The target was a bacterial heme-binding protein.

Target sequence: MLDYKTLGLEEAQRVIDAVIAYAREIDHPGIAVCVVDKGGEIIALARMDGKAARFTRAAHRKAYTGAIFERDTKGVIKFWDGQAKQGHRGPTDWNDTMITTLPGGYVVCHGKDVVGGVGVAGGNQQFSDEAFAELAIEALGEGFRHRVDWEQGR

Starting minibinder sequence: SLRRKVKVKKGDYTVELEPSEENVFRVRIKTKDGERLTGLVHIIPKGFRFFNSEKLKIVFVSKEELEKGKPEDPLVDAVREAVKELLSN

Predicted complex (target, then binder):
């Protein structure tokens, strides 16, 4: 049998509270935010009033992708770019409708462990989906990170 | 450029800013007692916002306060010094 670490409800609620509070602080039109466990299943999801319903699913897909690929959604883009250079087809080869390469999905790590994912949809030029996702990671506190080190050179 | 790391000491705090997204910095704070705090700084035209992850609180520091003021909260003042250093040429 295999043991693993995953995000729980307290962590998920902390993320949602922080992200929504910041969106309100900057008078943002609204976002959706999703936190998934290590398996990519929803722990918590919130959409601010007035934001179109499609953003709920977008946030979920970004969080799912981060957890399942064990990397930020931008890193999945980088992987697909490499495949395309070799003549391979892109994301359609996996036929998984939950996968997205849109920015705004972060893998959540605690120390060396992948513990889940976070996704944000509806960011704007002033504060992007990835900026909200970074705030989400910081809201979890000491020892939490996403895979910034393999995305170096940004 | 706002793509560089900064490290400053002010009072009881050592503050590091590490670039993340555009105009966004991860904040790492070490107290003289060894406590470690995390947060986020968002640079905007009117000043900056500091998100304190431990308290889940957001503090705004105006451009005037950044340049010539002194925030009453020593932690916010130390973060201000780091942002001031970041923005200097």
């Amino acid at each position: 049998m295999l043991d693993y670490k995953t995000l729980g409800l307290e962590e998920a609620q902390r993320v949602i509270d922080a992200v929504i509070a910041y969106a309100r602080e900057i008078d943002h039109p609204g976002i959706a935010v999703c936190v998934v466990d290590k398996g990519g299943e929803i722990i918590a999801l919130a959409r601010m009033d007035g934001k179109a319903a499609r953003f709920t699913r977008a946030a979920h897909r970004k969080a799912y992708t981060g957890a399942i690929f064990e990397r930020d959604t931008k890193g999945v883009i980088k992987f697909w770019d490499g495949q395309a250079k070799q003549g391979h087809r892109g994301p359609t080869d996996w036929n998984d409708t939950m996968i997205t390469t849109l920015p705004g999905g972060y893998v959540v790590c605690h120390g060396k462990d992948v513990v889940g994912g976070v996704g944000v949809a509806g960011g704007n030029q002033q504060f992007s989906d990835e900026a909200f996702a970074e705030l989400a990671i910081e809201a979890l506190g000491e020892g939490f990170r996403h895979r910034v080190d393999w995305e170096q050179g940004r | 450029s706002l793509r560089r790391k900064v490290k400053v000491k002010k009072g009881d705090y050592t503050v590091e800013l590490e670039p993340s997204e555009e105009n966004v910095f991860r904040v790492r704070i070490k107290t003289k007692d060894g406590e470690r705090l995390t947060g986020l700084v968002h640079i905007i035209p009117k000043g900056f916002r500091f998100f304190n992850s431990e308290k889940l609180k957001i503090v705004f520091v105006s451009k005037e306060e950044l340049e010539k003021g002194k925030p009453e909260d020593p932690l916010v003042d130390a973060v201000r010094e780091a942002v001031k250093e970041l923005l200097s040429n």

Every structure and binding effect described here was computed, and none was measured.

## Mutant 1

We began with E54->Q in the binder, which was predicted to leave binding about the same. This loop residue only grazed the target's R14, as glutamate or as glutamine, so its charge apparently mattered little. The starting design remained the reference, our best design so far.

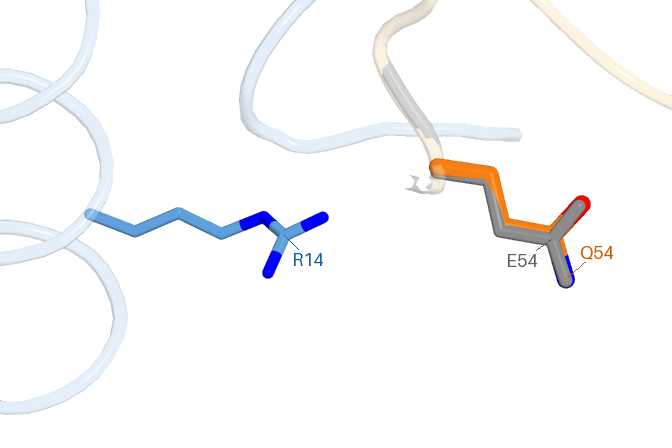
E54->Q beside the target's R14, with the old side chain in gray, the new one in orange and target residues in blue. In every panel, a dashed line is a polar contact in that particular model; the text goes by what most predictions agree on, which may be fewer bonds.

## Mutant 2

With F51->L, the binder was predicted to bind more weakly. From strand 5, phenylalanine had rested against the target's A18, L135 and A139, while leucine reached only L135. The binder's H42 gained packing against target Y22, but the broad aromatic ring probably suited this hydrophobic patch better. We kept F51.

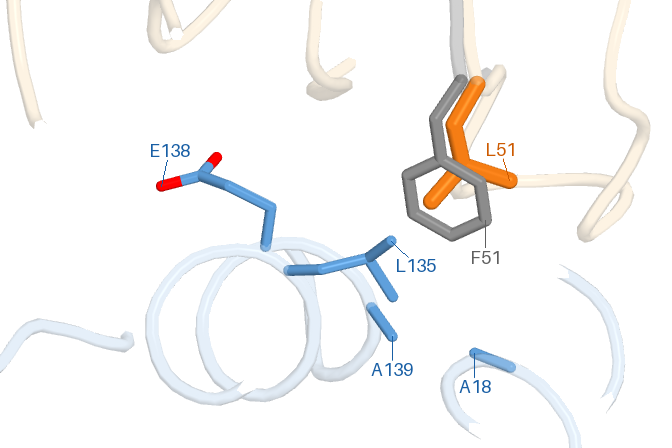
F51->L with the target's A18, L135, E138 and A139.

## Mutant 3

G39->H was expected to hurt badly. The glycine, in strand 4, had only brushed target E138, and the mutant could not be placed reliably on the target. A bulky side chain may have crowded the site or disturbed the strand, though the contacts could not tell us. Glycine stayed.

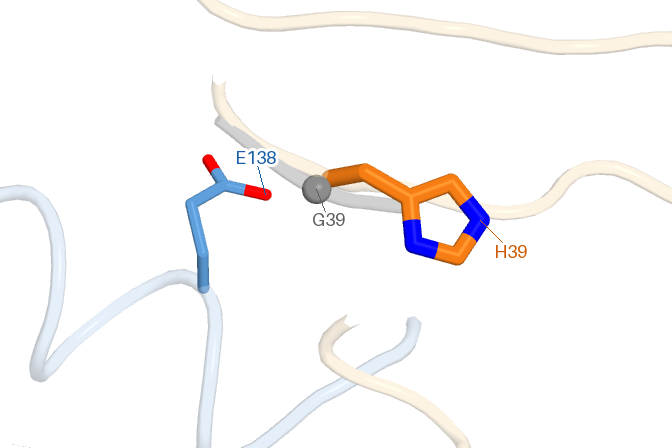
G39->H near the target's E138.

## Mutant 4

The pair R36->Y/H42->L was predicted to bind far more weakly, and no convincing complex emerged. Both positions lay in strand 4. R36 had leaned on target E142, while H42 had touched F127 and hydrogen-bonded to Y22 and the backbone of Q126. Leucine cannot make those side-chain bonds, and tyrosine lacks arginine's charge, so either edit could have been responsible. Neither was kept.

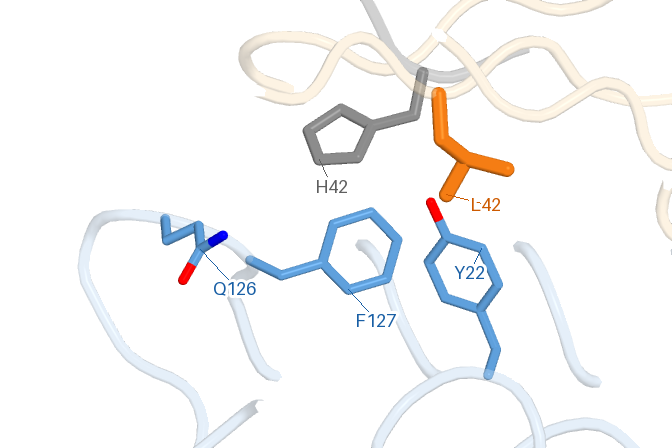
H42->L with the target's Y22, Q126 and F127.

## Mutant 5

Next came S53->A, which was expected to help. This loop position kept its backbone hydrogen bond to target R14 but gave up the serine's bond to the backbone of E138. The binder's E54 gained a backbone bond to R14, and its L40 lost touch with E138. Perhaps alanine let the loop settle more favorably, although the contacts offered no clear reason. This became the reference.

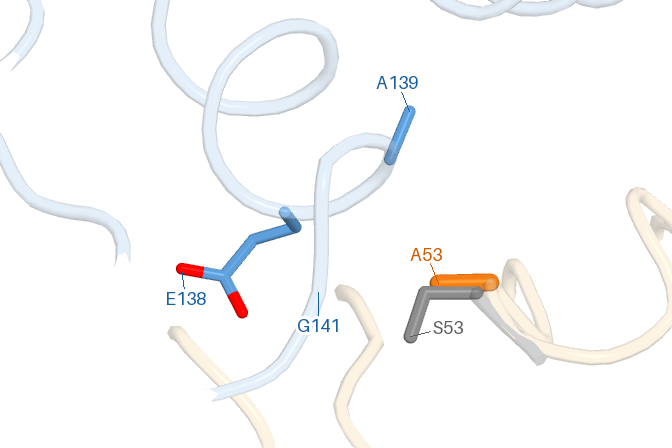
S53->A with the target's E138, A139 and G141.

## Mutant 6

For L40->F/F51->H/A53->R/E54->K, the prediction was much weaker binding, with no dependable placement on the target. L40, in strand 4, had packed against target E134 and L135, and F51 had covered the hydrophobic patch. The edits enlarged the first, made the second more polar, and put positive charges into a loop that had bonded to target R14. Any of these could have interfered, and we dropped them all.

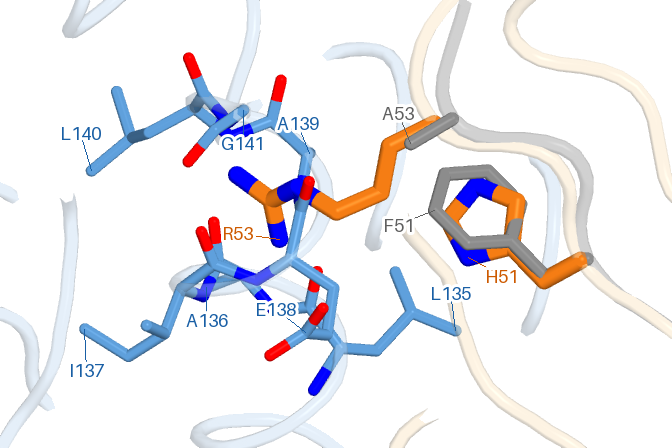
F51->H/A53->R, with the mutant laid onto the reference's pose, beside target residues L135 through G141.

## Mutant 7

L40->I was expected to hurt a great deal. Isoleucine still met target E134 and L135 and added E138, while the binder's E54 lost its backbone bond to R14. Those shifts hardly explained so large an effect. Branching next to the backbone may have fitted poorly here despite the similar hydrophobicity. Leucine was retained.

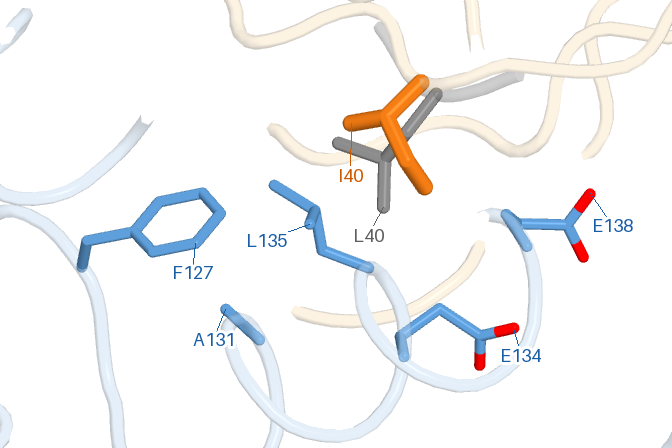
L40->I among the target's F127, A131, E134, L135 and E138.

## Mutant 8

The combination R28->K/F51->L/A53->K/I58->A was predicted to bind far more weakly and gave no trustworthy complex. In the reference, R28 on strand 3 had formed a salt bridge with target E138, and I58 on strand 6 had lain against A21, Y22 and E25. Shrinking both I58 and F51 plausibly removed useful packing, but only F51->L had been tested alone. The reference stood.

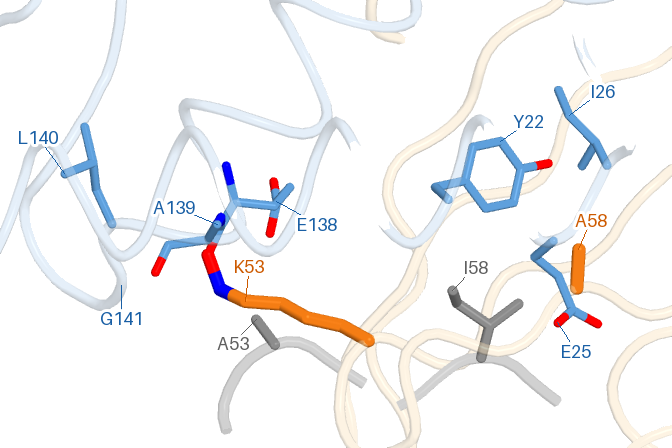
A53->K/I58->A with the target's Y22, E25, I26 and E138 through G141.

## Mutant 9

T38->Q/L56->M was predicted to bind more tightly. On strand 4, threonine had hydrogen-bonded to the backbone of target E138 and touched G141 and E142. The longer glutamine bonded to the backbones of all these residues and to the E138 side chain. On strand 6, methionine extended leucine's contact with target R14 to D17 and A18.

Either gain could have outweighed the loss of binder E21's salt bridge to target K74 and binder E54's bond to R14. Both edits entered the reference.

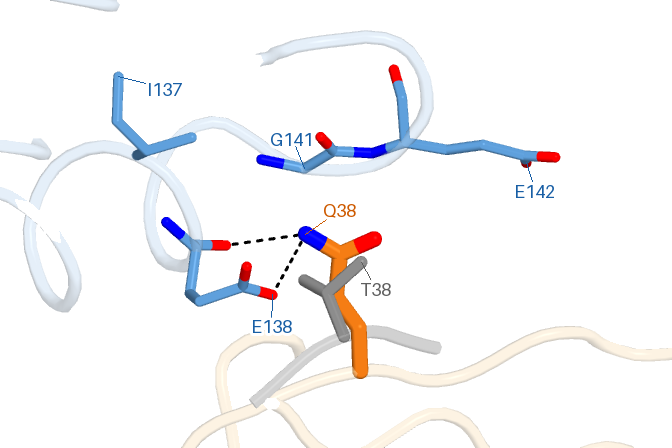
T38->Q with the target's I137, E138, G141 and E142.

## Mutant 10

R26->H was expected to make little difference. On strand 3, arginine's salt bridge with target E134 gave way to histidine's hydrogen bonds with E134 and E138, and packing against both persisted. The binder's E21 lost its bond to target Y106 and sat near the like-charged E134, which binder S20 no longer packed against. Gains and losses seemed to balance, and R26 stayed.

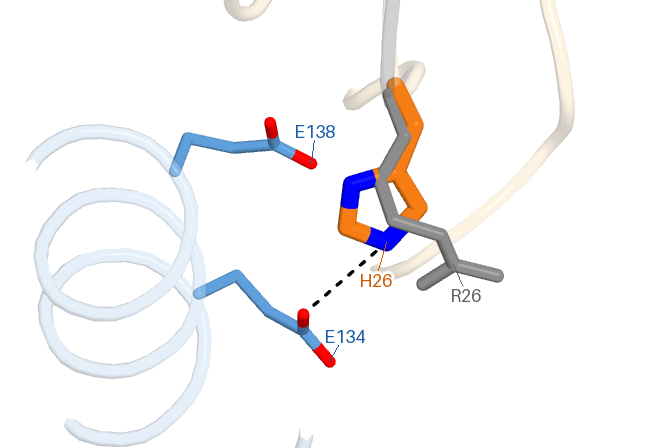
R26->H with the target's E134 and E138.

## Mutant 11

Predicted binding was also about unchanged with F51->Y/E54->N/M56->G/I58->T. Tyrosine touched only target L135, asparagine and glycine made no lasting contact, and threonine kept Y22 and E25 but lost A21. The binder's A53 also lost its bond to R14.

The contacts did not explain this tolerance. Since tyrosine had lost the same partners as leucine in mutant 2, aromatic character may have counted for more than those particular contacts. The reference was unchanged.

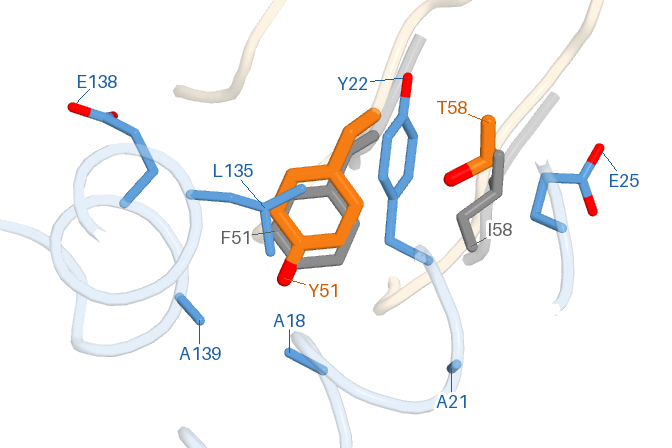
F51->Y/I58->T with the target's A18, A21, Y22, E25, L135, E138 and A139.

## Mutant 12

A binder carrying I58->R was predicted to bind much more weakly. Arginine made a salt bridge with target E25 and still touched Y22, but it lost A21, and binder M56 lost target D17. Threonine had also lost A21 in mutant 11, so the likelier problem was a long, charged side chain where a compact one fitted. We kept isoleucine.

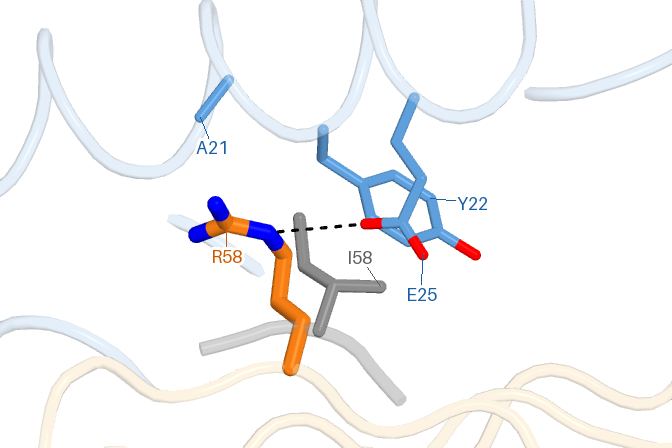
I58->R with the target's A21, Y22 and E25.

## Mutant 13

Together, I44->V/R49->H/E54->S/K63->L were expected to help. On strand 5, histidine gave up arginine's salt bridge with target E25 and packed against Y22, E25 and I26. Binder positions 44, in a loop, and 63, in the helix, had no stable target contact before or after, and position 54 still only skimmed R14.

The binder's H42 and F51 now packed against target Y22, and its A53 against E138, although binder E21 lost Y106 and F51 lost A139. Closer packing around Y22 was a plausible explanation, but no single edit could be credited. All were carried forward.

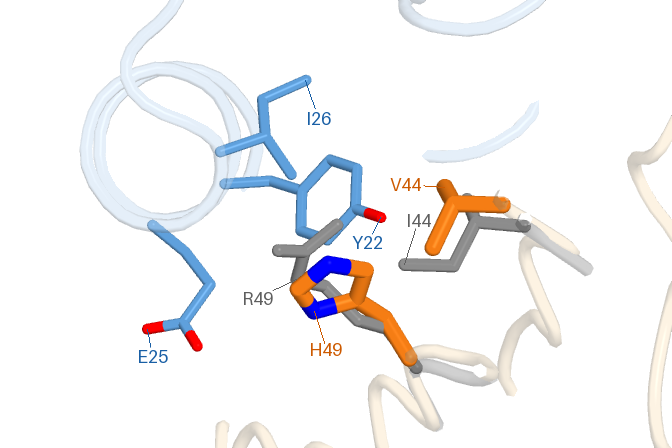
R49->H/I44->V with the target's Y22, E25 and I26.

## Mutant 14

E21->K/R28->A/Q38->F/L40->M was expected to hurt severely. On strand 2, lysine turned a like-charge pairing with target E130 into a salt bridge, but approached the positive K74. Alanine removed the salt bridge to target E138, and phenylalanine replaced glutamine's hydrogen bonds with packing on E142. Methionine kept L135 while trading E134 and E138 for Y22 and F127.

Losing so much of the grip on E138 may have dominated, despite a new bond from binder H49 to target E25. None of these edits was kept.

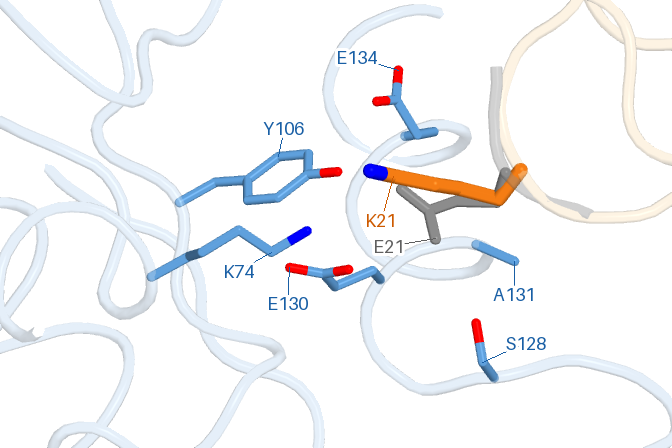
E21->K with the target's K74, Y106, S128, E130, A131 and E134.

## Mutant 15

Weaker binding was predicted for H49->D. Aspartate hydrogen-bonded to target Y22, but lost the packing against E25 and I26 and placed a negative charge near E25. The binder's F51 exchanged Y22 for A139, while its L40 and M56 lost E138 and D17, respectively. Repulsion and thinner packing probably both contributed, and histidine stayed.

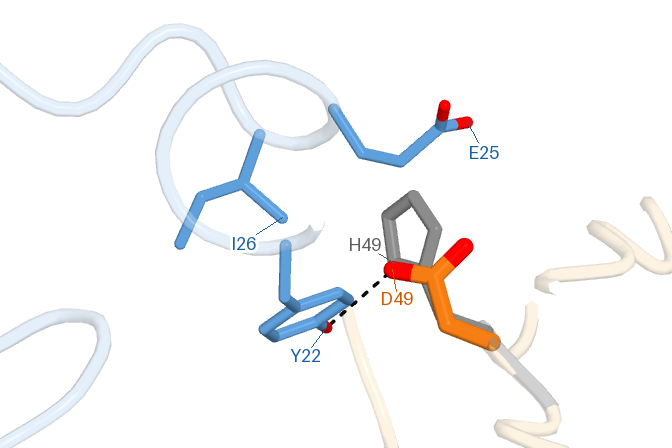
H49->D with the target's Y22, E25 and I26.

## What the predictions favored

The best design was mutant 13, which differed from the start by T38->Q/I44->V/R49->H/S53->A/E54->S/L56->M/K63->L. Its interface was modelled with confidence, and it was predicted to bind far more tightly than the starting design.

Final sequence: SLRRKVKVKKGDYTVELEPSEENVFRVRIKTKDGERLQGLVHIVPKGFHFFNASKMKIVFVSLEELEKGKPEDPLVDAVREAVKELLSN

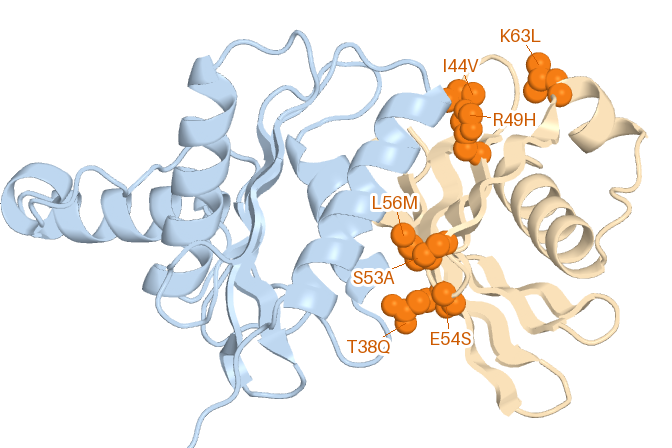
The final complex, with the target in pale blue, the binder in pale orange and side chains that differ from the start as orange spheres.

Against the target's A18, Y22 and L135, the predictions favored leucine at binder position 40 and an aromatic ring at 51. Around Y22, they favored histidines at 42 and 49 and a compact, branched residue at 58. Along the acidic stretch of E134, E138 and E142, the best design offered hydrogen-bond donors and positive charge through R26, R28, R36 and Q38, with histidine also tolerated at 26. Alanine was preferred to serine at 53, while 54, and possibly 56, were more forgiving.

The predictions argued against histidine in place of G39, isoleucine at 40, leucine at 51, aspartate at 49 and arginine at 58. Bulky positive residues at 53, and removal of the polar side chains at 28, 38 or 42, looked risky too, though they were tried only in combinations. Throughout, a new salt bridge or hydrogen bond was no guarantee of tighter predicted binding, and the side chain's shape seemed to matter at least as much.